Interviewer: The target is Holin: MTFGDFMAYAIPFSIFFASGFGTYWLAKRRLYTGIKFFWIAWVLFTVGMLSSLSALGTWDGLLYAALLIGISAPSGLGGMVGALVGKARQERAEDDDTP

The starting minibinder is: PWYAWFALRILGAHREMFRIMYRIFVDVAAETIIELEANRAVRALKRRAREEGMSPEEVRELKRRIREAYEERIRERRARA

Co-folded model of the target and the binder:
Amino acid sequence: MTFGDFMAYAIPFSIFFASGFGTYWLAKRRLYTGIKFFWIAWVLFTVGMLSSLSALGTWDGLLYAALLIGISAPSGLGGMVGALVGKARQERAEDDDTP
Amino acid sequence: PWYAWFALRILGAHREMFRIMYRIFVDVAAETIIELEANRAVRALKRRAREEGMSPEEVRELKRRIREAYEERIRERRARA
Repeated sequence: MTFGDFMAYAIPFSIFFASGFGTYWLAKRRLYTGIKFFWIAWVLFTVGMLSSLSALGTWDGLLYAALLIGISAPSGLGGMVGALVGKARQERAEDDDTP
Repeated sequence: PWYAWFALRILGAHREMFRIMYRIFVDVAAETIIELEANRAVRALKRRAREEGMSPEEVRELKRRIREAYEERIRERRARA
């Protein structure tokens, strides 16, 4: 396995877990404004990459397709999972603390 | 261009990468939804307990039974996966 092959898998998985941990932490602390900004930034990034993908250059289009697959999709999936888990855990802790 | 090699590697790996991520996402999401249902059931129990004046011991026991039932559902899901 070459260094390039390792990086092609490592970067998307790292982004997936980082975004999941980020939204998990935000949900756990009830920082829903922060989760809102995460999704706004995600939408802006995705729209920006999609708009740039319409560029006609073969290498430029390839770059933007790779950014969508390698960053936008993993961060979206991770963000959704983290927010759900954080909400569930925060609610359970709140329920245990109150009679 | 220097980034073309990395871009081609990411594009070539995309199916396997997303298959793994999607499986993780689905597994965790399904279990979390079950946990959220348990949270709702416990909150419904607490509302009923206040209305009926249930003792703290009775509430604790029924809450435990609710949590155990949903944990069994999670174990059954994991066994099928």

Designer: Every structure and outcome here is a computed prediction, not a measurement.

Interviewer: Take binder mutations Y to W at position 3, I to M at 20 and R to E at 64. Y3 hydrogen-bonds to target D60 and touches L63; I20 meets target F13. Does this qualify as an improvement?

Designer: It doesn't; predicted binding is flat, so the start remains our baseline. W3 rests on target W59 and L63, perhaps offsetting the lost hydrogen bond. M20 still meets F13.

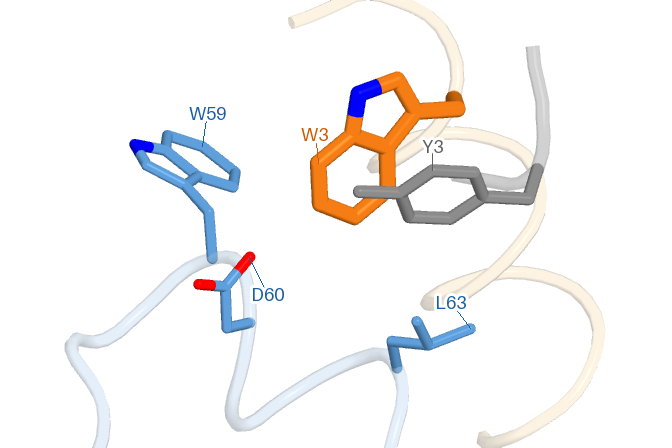
Y to W at position 3, old side chain gray and new orange, with target W59, D60 and L63 in blue. Each close-up shows one of several predicted models, with close polar atoms joined by dashes; the description keeps to bonds found in a majority of the models.

Interviewer: Next, M to V at position 21, F to I at 25 and K to Y at 63. M21 contacts target P12, F13, F16 and P74; F25 contacts target L77, M80 and V81. Tighter or looser?

Designer: The modelled complex loosens, with no reliable placement. Smaller, branched side chains may underfill these hydrophobic patches.

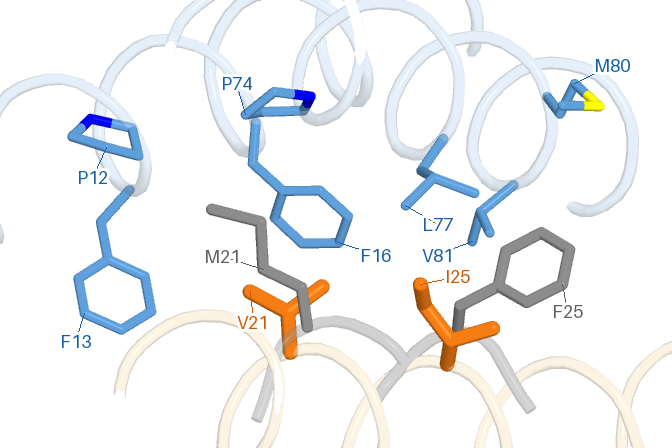
M to V at position 21 and F to I at 25, with target F13, F16, L77 and V81.

Interviewer: Judge P to A at position 1, E to R at 35 and R to G at 67. The originals touch target W59, A88 and R92, respectively. Does binding drop?

Designer: Yes, predicted binding drops sharply. The pose is uncertain, but glycine may destabilize the binder's second helix.

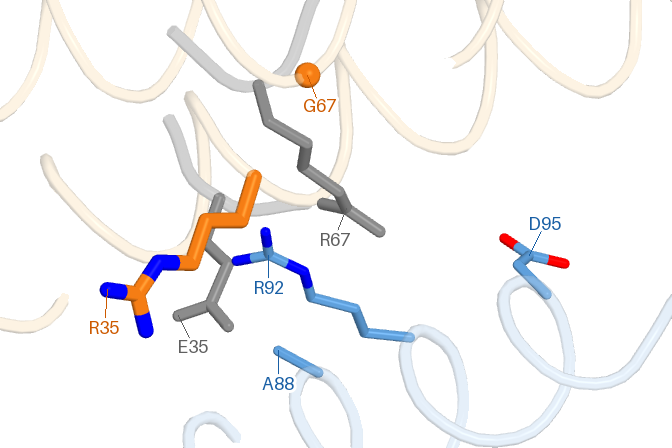
E to R at position 35 and R to G at 67, with target A88 and R92.

Interviewer: How does I to M at position 24, F to I at 25 and N to Q at 39 compare with the baseline? I24 and F25 cover target F16 and the L77 patch; N39 hydrogen-bonds to target E91 and the A88 backbone.

Designer: It is predicted to bind more loosely, in no dependable pose. Glutamine may be too long for those bonds, though I25 also features in an earlier loss.

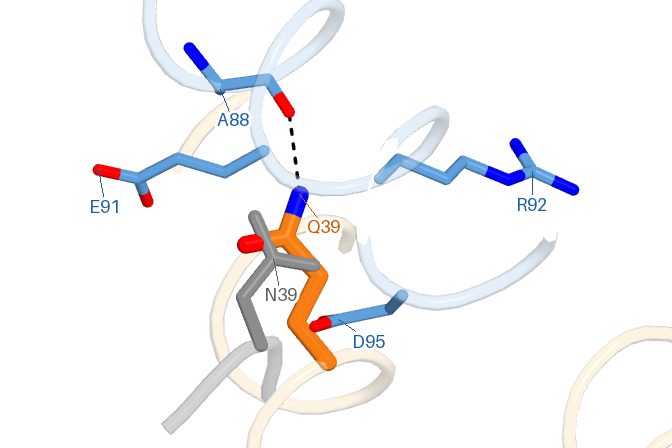
N to Q at position 39, with target A88 and E91.

Interviewer: Rate M to L at position 54, A to E at 69 and E to R at 71. Only E71 has a steady contact, a salt bridge to target R92.

Designer: Neutral in the model. R71 now faces a like charge, so that bridge seems dispensable.

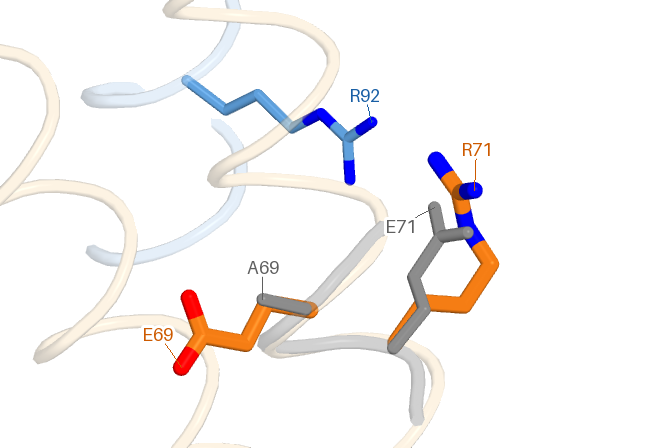
E to R at position 71 and A to E at 69, with target R92.

Interviewer: Now W to P at position 5, I to M at 20 and Y to L at 22, in the first helix. Only I20 steadily touches the target, at F13. Is this worth keeping?

Designer: It is; predicted binding rises greatly, making this the baseline. M20 spans target Y9 and F13, while binder L22 and M21 reach target L77. Broader hydrophobic coverage may explain it, though no mutation is isolated.

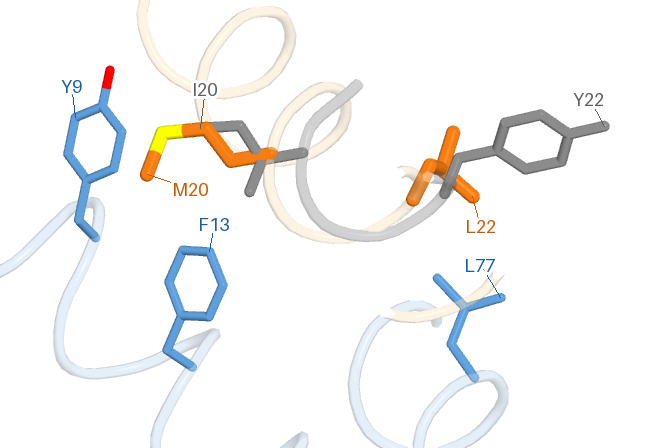
I to M at position 20 and Y to L at 22, with target Y9, F13 and L77.

Interviewer: Consider F to D at position 18, L to V at 22 and R to G at 43. F18 touches target I69 and A73, L22 target L77, and R43 salt-bridges target E94 and D95. Does the complex tighten or loosen?

Designer: It loosens greatly in the model. D18 and G43 lose steady contact and V22 only grazes L77, probably costing both hydrophobic burial and charge pairing.

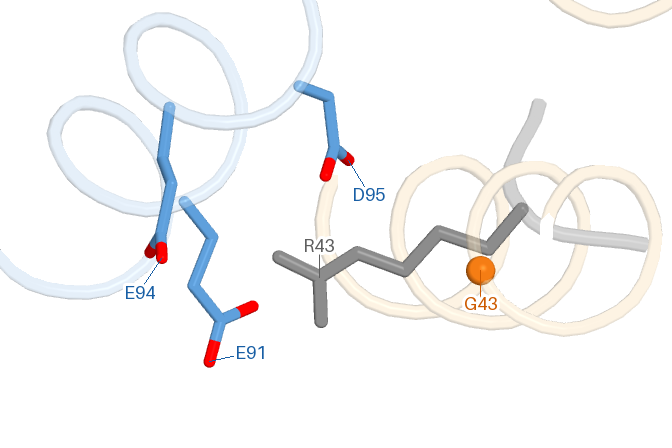
R to G at position 43, with target E91, E94 and D95.

Interviewer: Judge M to V at position 17, L to R at 36 and R to K at 67. M17 lies against target Y9, P12 and F13; the others meet target A88 and R92. Does binding fall?

Designer: Yes, steeply, in a prediction with no trustworthy pose. Valine may lack methionine's reach.

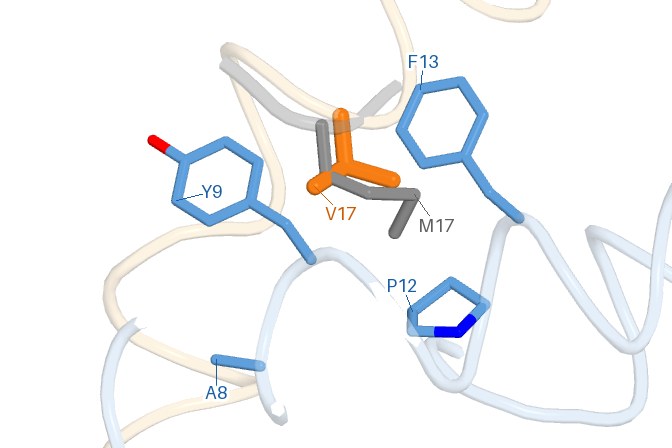
M to V at position 17, with target Y9, P12 and F13.

Interviewer: What about I to L at position 24, N to I at 39 and R to K at 67? Their target partners are F16, the A88 and E91 pair, and R92.

Designer: Expected binding is far looser than the baseline's, and the geometry unclear. Isoleucine cannot make asparagine's side-chain hydrogen bonds, which may contribute.

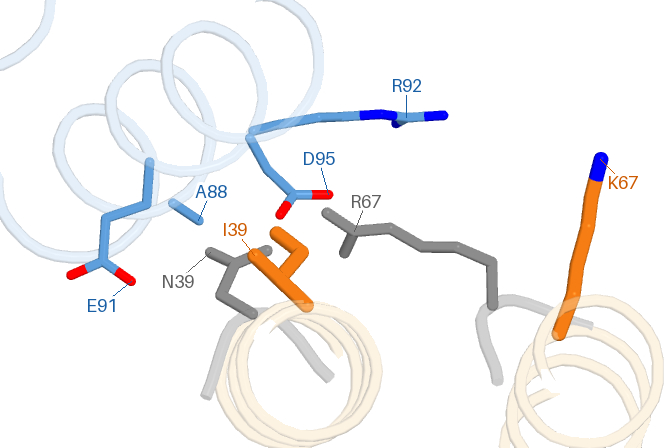
N to I at position 39 and R to K at 67, with target A88, E91 and R92.

Interviewer: Rate F to D at position 25, V to I at 28 and R to P at 67. F25 and V28 share target V81; R67 leans on target R92.

Designer: It hurts predicted binding badly, leaving the placement unresolved. Buried charge and a helix-breaking proline are both plausible causes.

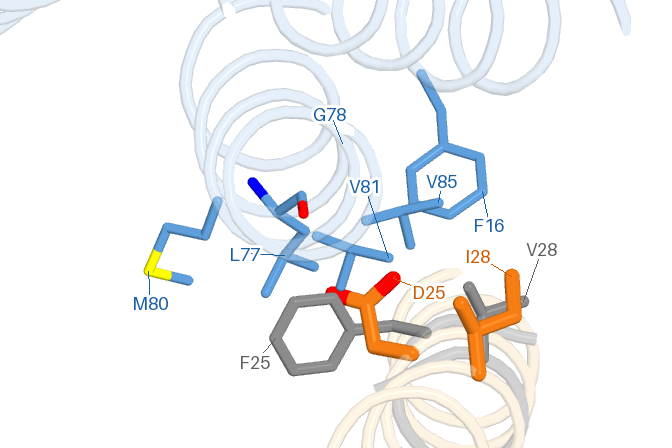
F to D at position 25 and V to I at 28, with target L77, M80 and V81.

Interviewer: Next, E to I at position 16, N to F at 39 and R to K at 43. E16 touches target Y9; the others engage the target's acidic stretch from E91 to D95. Does this qualify?

Designer: No; computed binding falls heavily, without a credible pose. Phenylalanine may crowd N39's polar site.

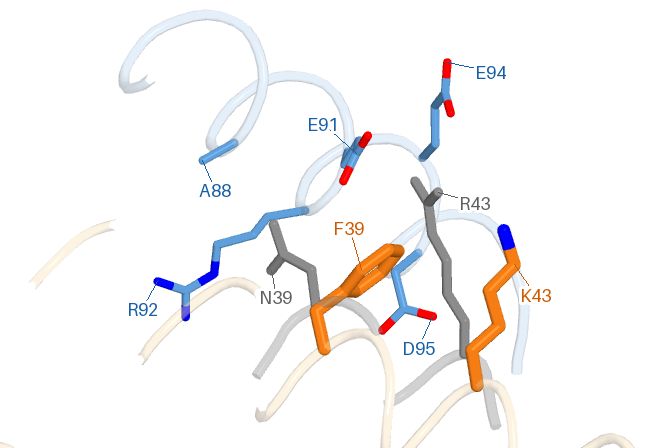
N to F at position 39 and R to K at 43, with target A88, E91, E94 and D95.

Interviewer: Take Y to W at position 3, R to P at 9 and R to K at 23. Y3 hydrogen-bonds to target D60 and the W59 backbone; R9 bonds with target T2 and D5. Tighter or looser?

Designer: The modelled complex tightens, and this becomes the baseline. W3 nestles against target W59, L62 and L63, P9 meets target G4, and binder R43 gains a bridge to target E91. Nonpolar packing may outweigh the lost bonds, but W3 also appears in a neutral variant, so credit is uncertain.

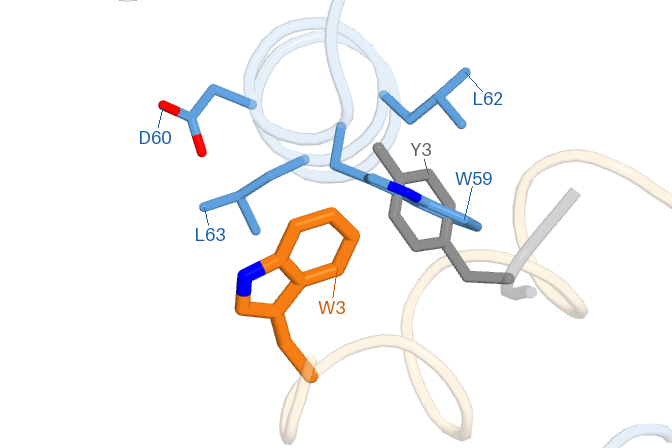
Y to W at position 3, the old binder overlaid on the new pose, with target W59, D60, L62 and L63.

Interviewer: Judge E to P at position 16, A to V at 29 and A to T at 38. E16 rests on target Y9, and A29 brushes target V81. Does binding drop?

Designer: Yes, the predicted drop is large. P16 keeps Y9, but binder M20 and M21 lose target Y9 and L77, respectively. Proline here may distort the helix.

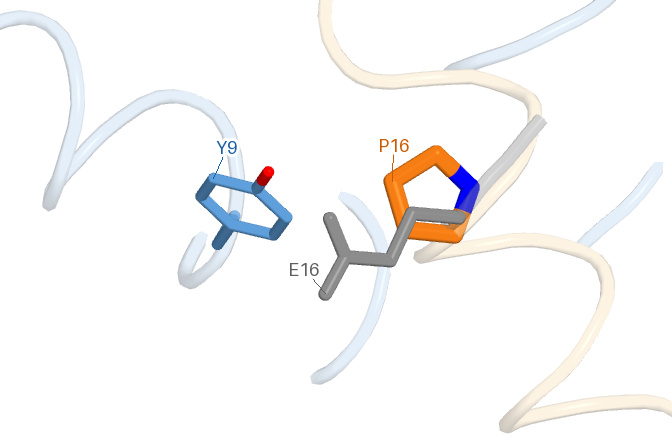
E to P at position 16, with target Y9.

Interviewer: How does F to D at position 6, F to D at 25 and R to F at 43 compare? The originals contact target M7, the L77 patch and the acidic stretch.

Designer: Far looser, by prediction, with no settled arrangement. Charges facing hydrophobic surfaces and a ring facing acids are all likely mismatches.

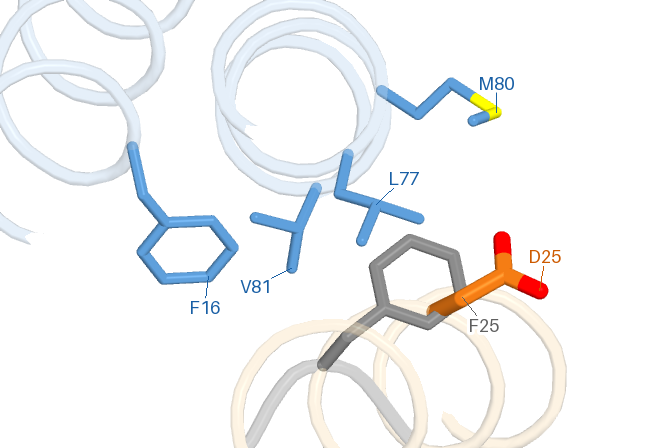
F to D at position 25, overlaid on the earlier design's pose, with target L77, M80 and V81.

Interviewer: Rate P to Y at position 1, I to W at 10 and N to W at 39. P1 touches target W59, I10 target I11 and I69, and N39 target A88 and E91.

Designer: It hurts modelled binding severely. The new contacts are unknown, but the large rings may not fit.

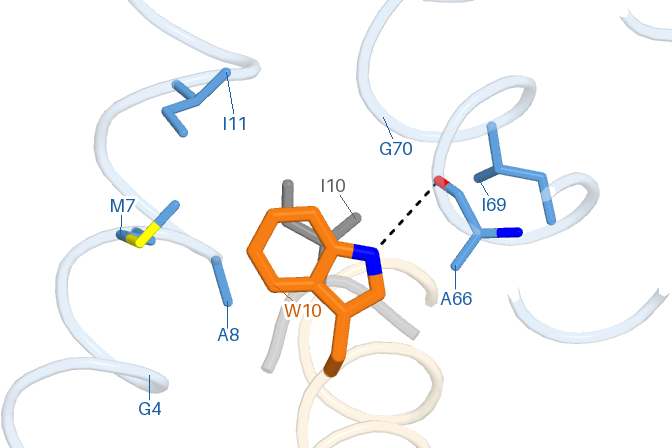
I to W at position 10, with target I11, A66 and I69.

Interviewer: Now M to Q at position 20, I to S at 24 and N to S at 39. The first two cover target Y9, F13 and F16; N39 bonds to target A88 and E91. Worth keeping?

Designer: No; predicted binding plunges and the pose is doubtful. Polar replacements probably suit those aromatics poorly, and serine may not reach N39's partners.

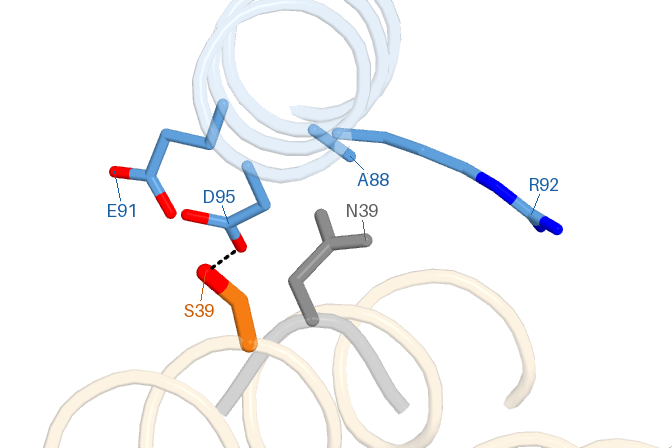
N to S at position 39, with target A88 and E91.

Interviewer: Consider W to Y at position 3, A to S at 13 and T to A at 32. W3 contacts target W59, L62 and L63, A13 skims target A8 and Y9, and T32 meets target L84 and V85. Tighter or looser?

Designer: Neither; modelled binding is about the same, and the baseline stays. Y3 regains its hydrogen bonds, S13 touches Y9 and A32 keeps both partners, suggesting tolerant positions.

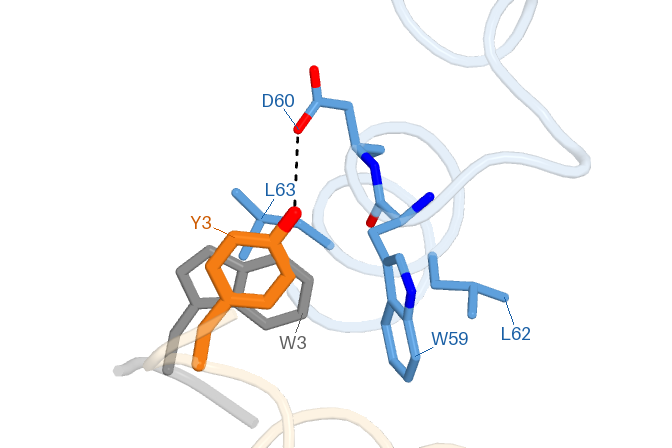
W to Y at position 3, with target W59, D60, L62 and L63.

Interviewer: Which design is best overall?

Designer: The one carrying W3, P5, P9, M20, L22 and K23, predicted to bind far better than the start: PWWAPFALPILGAHREMFRMMLKIFVDVAAETIIELEANRAVRALKRRAREEGMSPEEVRELKRRIREAYEERIRERRARA

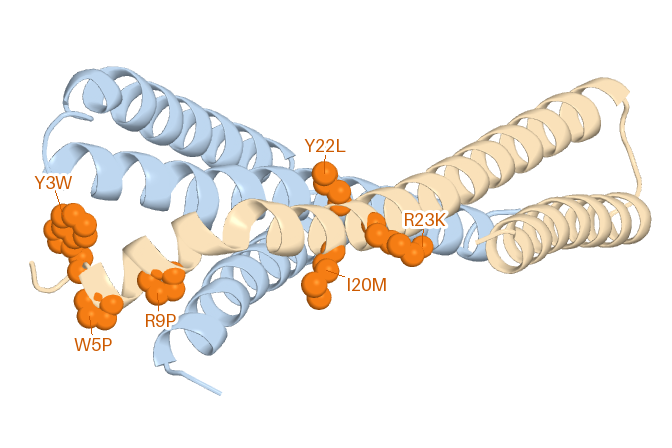
The final complex, target pale blue and binder pale orange, with side chains that differ from the start as orange spheres.

Interviewer: What does this target want from a binder?

Designer: The predictions favor a long helix with a hydrophobic middle and a polar end, though grouped mutations leave each position's role an inference. Binder M17, M20, M21 and I24 supply sizeable nonpolar side chains for target Y9, F13 and F16. Binder F18, L22 and F25 do likewise from target I69 to V81. Further along, the model favors N39's hydrogen bonds and a positive R43 facing the target's acids. Position 3 accepts W or Y.

Avoid shrinking or charging the hydrophobic face, or replacing N39. Proline appears tolerated at binder positions 5 and 9, near the helix's start, but looks risky at 16 and 67.